# Designing a minibinder for a helix-turn-helix protein

The target, a helix-turn-helix domain-containing protein from the Rhizobium/Agrobacterium group: MSTCIPVPMLPAEIITIKEAAYRAHVAEKKIRQWVREDGIGRQSGPGSSIQVSAVALEMKVCGATAALELLRQNQRESEDVRFYIDRVGASL

The starting design, a 77-residue minibinder: NNQEEALKILTEKFKEYARKMLEWLLKEYGKPEVTLEMITDAMYDMAYEEGYSYDEVDFSEEDVQKFADIYYEVVNQ

The site has two main parts. A helical face of the target presents Lys29, Arg32, Gln33 and Arg36 to the binder's second helix and the loop after it. A target loop running from Gln43 to Ile50, with Pro46 and Gly47 in its middle, meets the binder's first and second helices.

Every structure and binding outcome here is computed, not measured. All mutations are in the binder, and each mutant is compared with the parent sequence, the best design up to that point.

## The helical face and the Pro46 loop

What do D45E in the second helix and Y54F in the following loop do together? They give a predicted loss. In the parent, binder Asp45 forms a salt bridge with target Arg36, while Tyr54 lies against target Lys29, Arg32, Gln33 and Arg36 and makes a backbone hydrogen bond to Lys29. The mutant cannot be placed reliably on the target, so either the longer acid or the missing hydroxyl could be responsible.

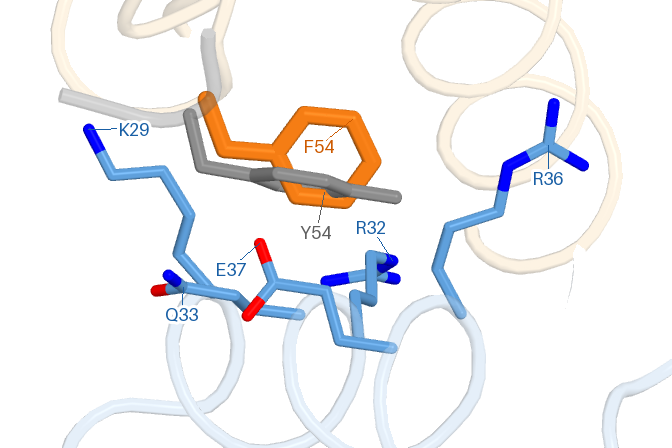
Y54F near target Lys29, Arg32, Gln33 and Arg36, with the old side chain gray, the new one orange and target residues blue. In every panel, a dashed line is a polar contact in that particular model; the text goes by what most predictions agree on, which may be fewer bonds.

How does M21R in the first helix fare with E37K in the second? Predicted affinity falls sharply, and no dependable complex emerges. Binder Met21 originally covers target Pro46 and Gly47, and Glu37 grazes target Ile17, Lys18 and Arg32. One mutation puts charge on a nonpolar contact and the other brings a positive group toward basic residues, so both are plausible causes.

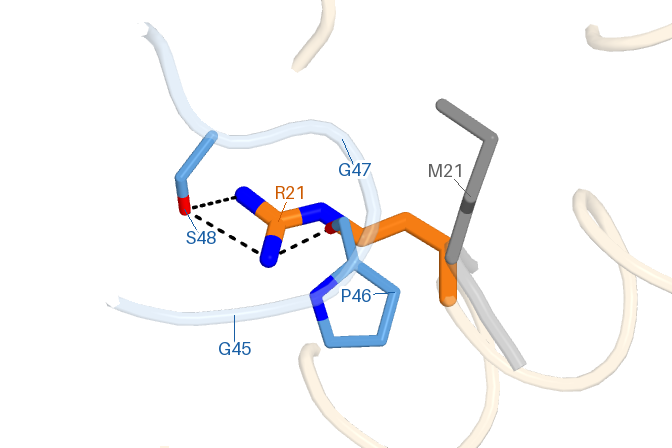
M21R beside target Gly45, Pro46, Gly47 and Ser48.

What follows from W24S in the first helix combined with Y54G? The mutant is expected to be a much weaker binder, and its position on the target is uncertain. Binder Trp24 spreads along the target loop from Ser44 to Ser48, much as Tyr54 spreads over the helical face. Removing both rings probably strips away too much buried surface, though their shares cannot be separated.

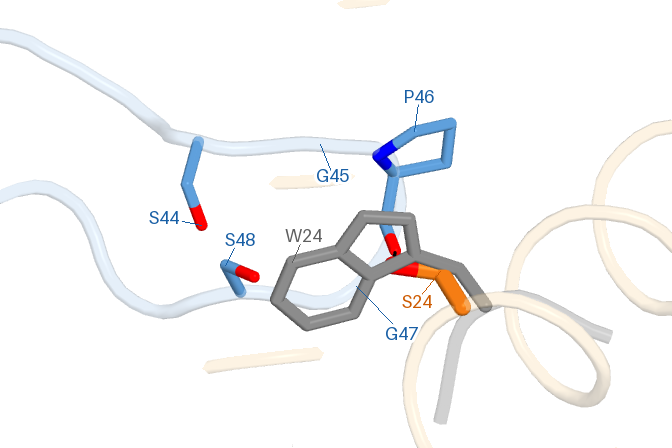
W24S beside the target loop from Ser44 to Ser48.

## The rim of the target loop

What is the effect of Y29I in the first helix with M38Q in the second? The pair is computed to be favorable. Neither tyrosine nor isoleucine at binder position 29 holds a steady contact with the target. At position 38, methionine simply rests against target Gly47, whereas glutamine hydrogen-bonds to its backbone. An amide suits exposed loop backbone, which may explain the gain, although neither mutation is tested alone. Both join the parent sequence.

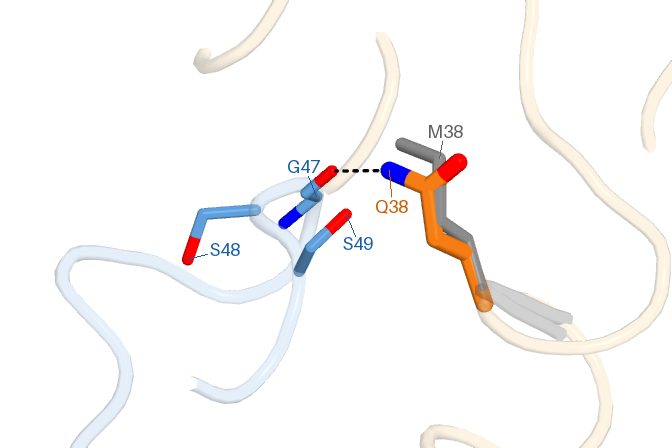
M38Q near target Gly47, Ser48 and Ser49.

How does the binder respond to E33P, between its first two helices, plus D41N in the second? It is predicted to bind more weakly. Position 33 makes no lasting target contact before or after. Binder Asp41 has a salt bridge to target Arg32 and touches Ile50. Asn41 keeps the Ile50 contact, hydrogen-bonds to Arg32 and the Ser48 backbone, and meets Gly47.

Nearby, binder Tyr17 and Trp24 gain hydrogen bonds to the target loop's backbone, while Trp24 and Leu25 leave Gly47 and Gln38 merely touches it. These trades do not clearly explain the loss, and neither mutation is kept.

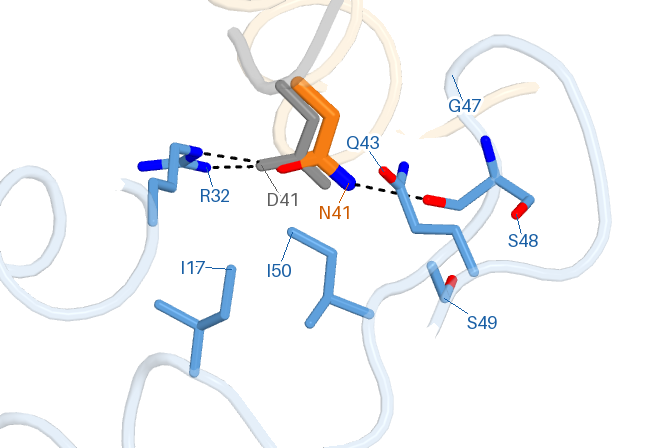
D41N among target Arg32, Gly47, Ser48 and Ile50.

What happens with W24Y alongside Y48E in the second helix? The result is a large predicted loss, with no trustworthy binding arrangement. Tyrosine offers the target loop a smaller ring than binder Trp24 does. Glutamate could in principle pair with target Arg36, but it removes the flat face that binder Tyr48 lays against that residue. Either lost surface could matter.

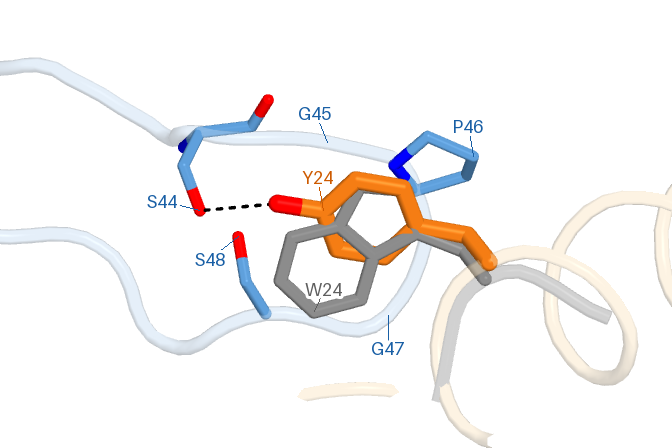
W24Y beside target Ser44, Gly45, Pro46, Gly47 and Ser48.

What does D41N do when paired with N2S, near the binder's N-terminus? Predicted affinity rises. Position 2 has no steady target contact as either residue. Binder Asn41 again exchanges the salt bridge for hydrogen bonds to target Arg32 and the Ser48 backbone, while touching Gly47 and Ile50. Binder Trp24 gains a hydrogen bond to the Ser44 backbone and Gln38 moves against Ser48, as Trp24, Leu25 and Gln38 give up their Gly47 contacts.

Asparagine can both donate and accept hydrogen bonds, so it may suit this junction of helix and loop. The earlier loss could then reflect Pro33 constraining the binder, though Asn41 is never tested alone. N2S and D41N are both carried forward.

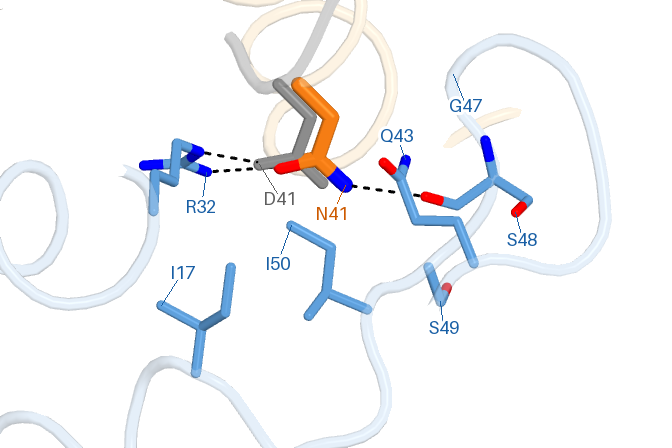
D41N with target Arg32, Gly47, Ser48 and Ile50 around it.

How does L25K in the first helix compare with this parent? The mutant is predicted to bind more tightly. Binder Leu25 no longer touches the target consistently, and neither does the lysine, but binder Gln38 gains a hydrogen bond to target Ser49. The benefit is presumably indirect, perhaps through a small adjustment beside the loop. Lys25 enters the parent sequence.

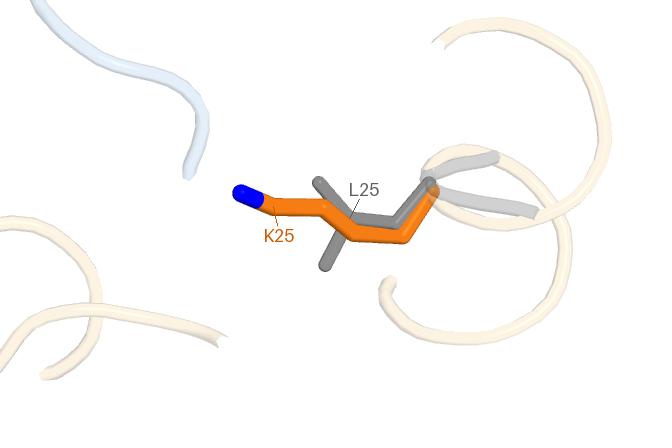
L25K on the binder, with no target residue close enough to be drawn.

## The second helix

What does A42S change? Predicted affinity stays about the same. Binder Ala42 only brushes target Gly47, and serine does likewise. The small hydroxyl seems to fit without finding a useful partner, and the parent keeps alanine.

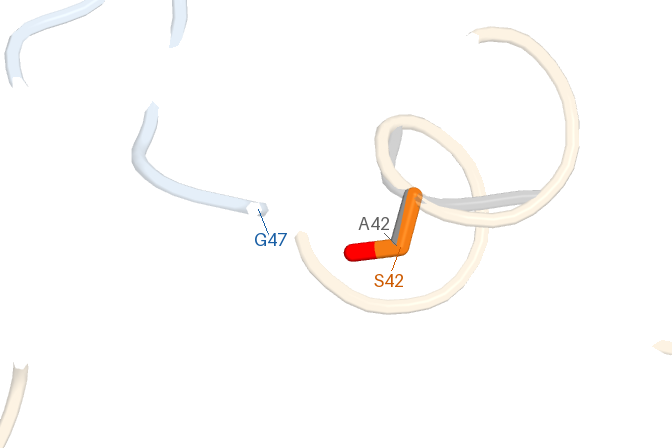
A42S next to target Gly47.

What comes of combining D45T and E50M? The pair is computed to be strongly unfavorable, and the mutant has no reliable placement. In this parent, binder Asp45 only skims target Arg36 and Gln43, and Glu50 has no stable contact. Such light contacts do not explain the size of the loss. Removing two acids near a basic surface may contribute, as may a β-branched threonine within a helix.

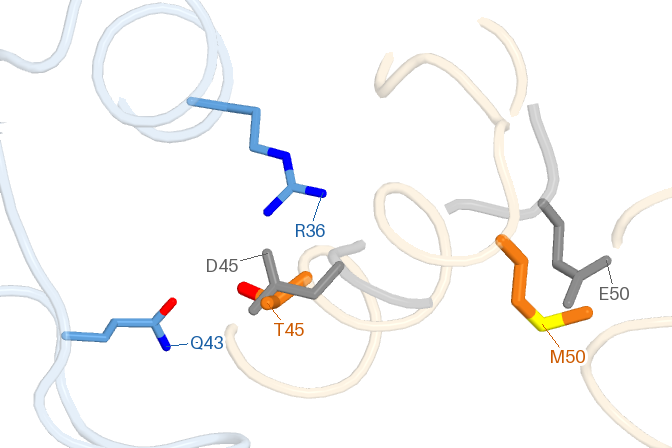
D45T and E50M, laid onto the parent's pose, with target Arg36 and Gln43.

How does A42H fare? It brings a large predicted loss. Where alanine just reaches target Gly47, histidine presses against both Pro46 and Gly47. Binder Asp45 gains hydrogen bonds to target Gln43 and the Gly47 backbone, and Tyr54 gains one to Arg36. However, binder Tyr17 and Met21 lose Pro46, and Trp24 loses its bond to Ser44. The ring appears to displace the loop from the first helix, a cost the new bonds do not repay.

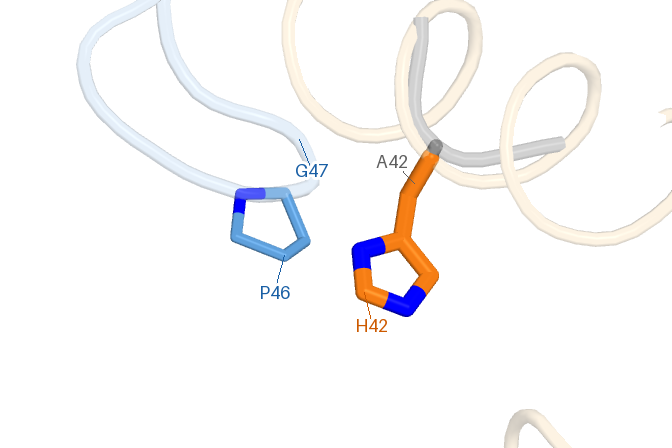
A42H beside target Pro46 and Gly47.

What is the outcome of E37A with E50P? This mutant is expected to be a far weaker binder, and the modelled complex is unreliable. Binder Glu37 lightly touches target Ile17 and Arg32, while Glu50 holds no regular contact. Two negative charges disappear, and proline may also distort the end of the helix, so the cause is unresolved.

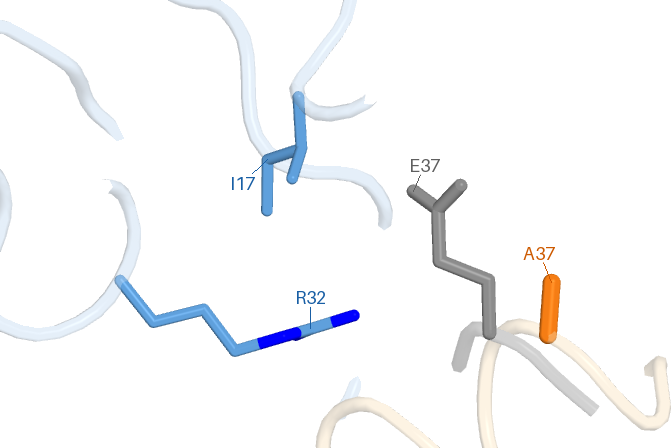
E37A near target Ile17 and Arg32.

What about T40D? Predicted affinity falls steeply. Binder Thr40 sits against target Arg32. Aspartate forms a salt bridge with that arginine, but also comes close to the like charge of target Glu28. Meanwhile, binder Tyr54 swaps its packing against Arg36 for a hydrogen bond. Repulsion and lost packing probably outweigh the new ion pair, a reminder to check all the neighbors of an added charge.

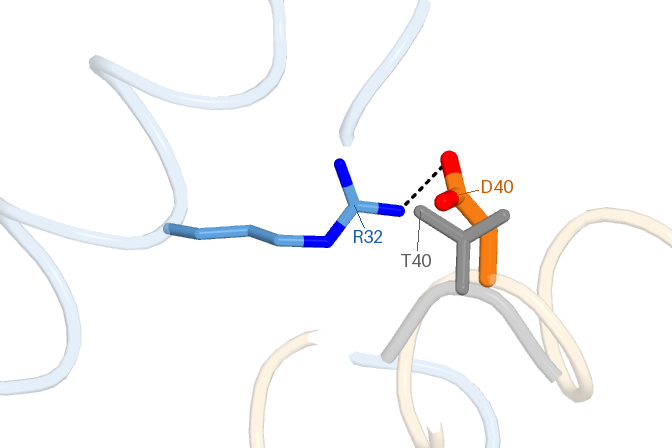
T40D beside target Arg32.

## The first helix near Pro46

What does Y17S do? Predicted binding is essentially unchanged. Binder Tyr17 leans on target Pro46, and serine loses that contact. Binder Met21 and Trp24 pick up target Gly47 and Lys25 hydrogen-bonds to its backbone, while Trp24 releases its bond to Ser44. This resettling may compensate for the missing ring. The parent retains tyrosine.

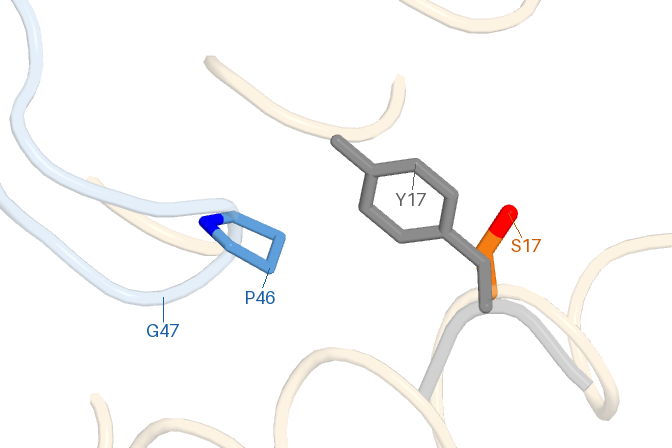
Y17S near target Pro46 and Gly47.

And K20L? It is computed to be about neutral. Lysine and leucine at binder position 20 both lie at the very edge of target Pro46, so the extra hydrophobicity probably has little to bury against. The mutation is not adopted.

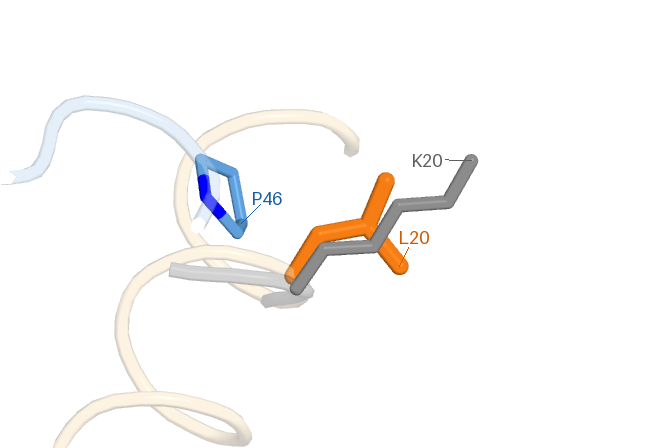
K20L near target Pro46.

## Around Arg32 and Gly47

How does E37L behave? It is predicted to bind much more weakly. Binder Glu37 makes glancing contact with target Ile17 and Arg32, and leucine makes equally light contact with Glu28 and Arg32. Binder Thr40 loses its packing with Arg32, and Tyr54 loses its packing with Lys29 and Arg36. The acid may help hold the binder against this basic face, which would also fit the losses in the pairs containing E37K and E37A.

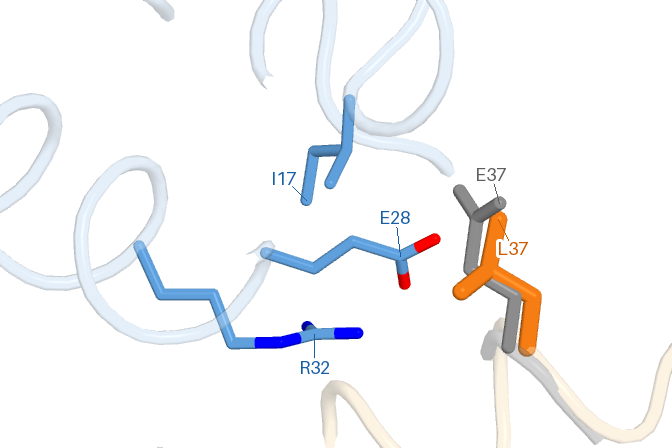
E37L near target Ile17, Glu28 and Arg32.

What does M21R do by itself? It is computed to be highly unfavorable, leaving no credible placement on the target. Binder Met21 supplies a flexible, nonpolar surface for the ring of target Pro46, and arginine probably brings a charge that this spot cannot satisfy. In this parent, the mutation causes a large predicted loss without any help from E37K.

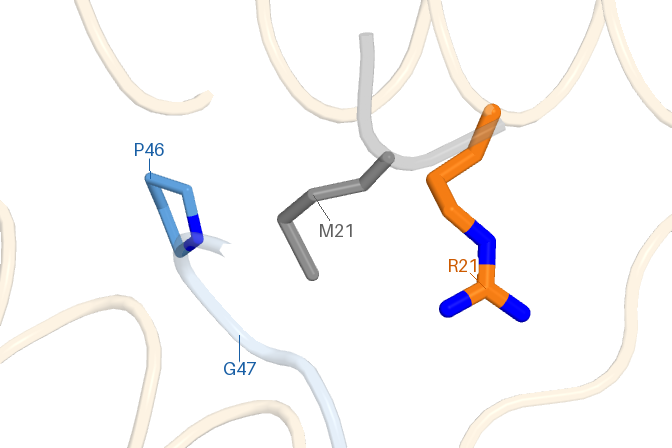
M21R beside target Pro46 and Gly47.

What is the effect of A42E? Predicted affinity falls a long way, and the binder's position becomes uncertain. Glutamate puts length and charge where binder Ala42 just meets target Gly47. With serine tolerated and histidine also costly, limited room is the simplest inference.

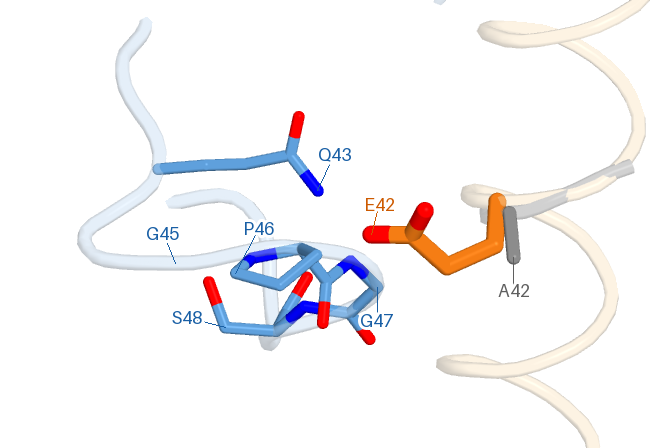
A42E, laid onto the parent's pose, near target Gln43 and Gly45 through Ser48.

## The whole interface

The best design carries N2S, L25K, Y29I, M38Q and D41N. It is expected to be a much stronger binder than the starting design, and its interface is modelled with confidence.

Its sequence is: NSQEEALKILTEKFKEYARKMLEWKLKEIGKPEVTLEQITNAMYDMAYEEGYSYDEVDFSEEDVQKFADIYYEVVNQ

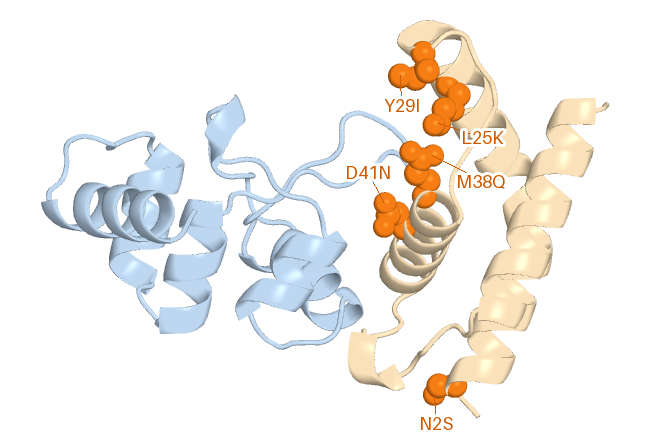
The final complex, with the target pale blue, the binder pale orange and side chains that differ from the start as orange spheres.

Against the target loop, the predictions favor a nonpolar binder residue at position 21 to cover Pro46, and designs that keep the broad ring of Trp24. Binder Tyr17 also touches Pro46 but appears replaceable. The best design has neutral amides at positions 38 and 41, with Gln38 bonding to target Ser49 and Asn41 linking Arg32 to the Ser48 backbone. Lysine is preferred to leucine at binder position 25, and position 42 should stay small.

On the helical face, the favored arrangement lays binder Tyr44, Tyr48 and Tyr54 along target Lys29, Arg32 and Arg36. Binder Glu49 pairs with Arg36, and the backbones of Tyr54 and Val57 bond to Lys29. These contacts are not tested singly, whereas single mutations do support keeping binder Glu37 and Thr40.

The predictions argue against arginine at binder position 21, bulk at 42, an acid at 40 near target Glu28, and loss of the acid at 37. They also counsel caution over removing the interface rings at 24, 48 and 54 or changing Asp45, although that evidence comes only from paired mutations.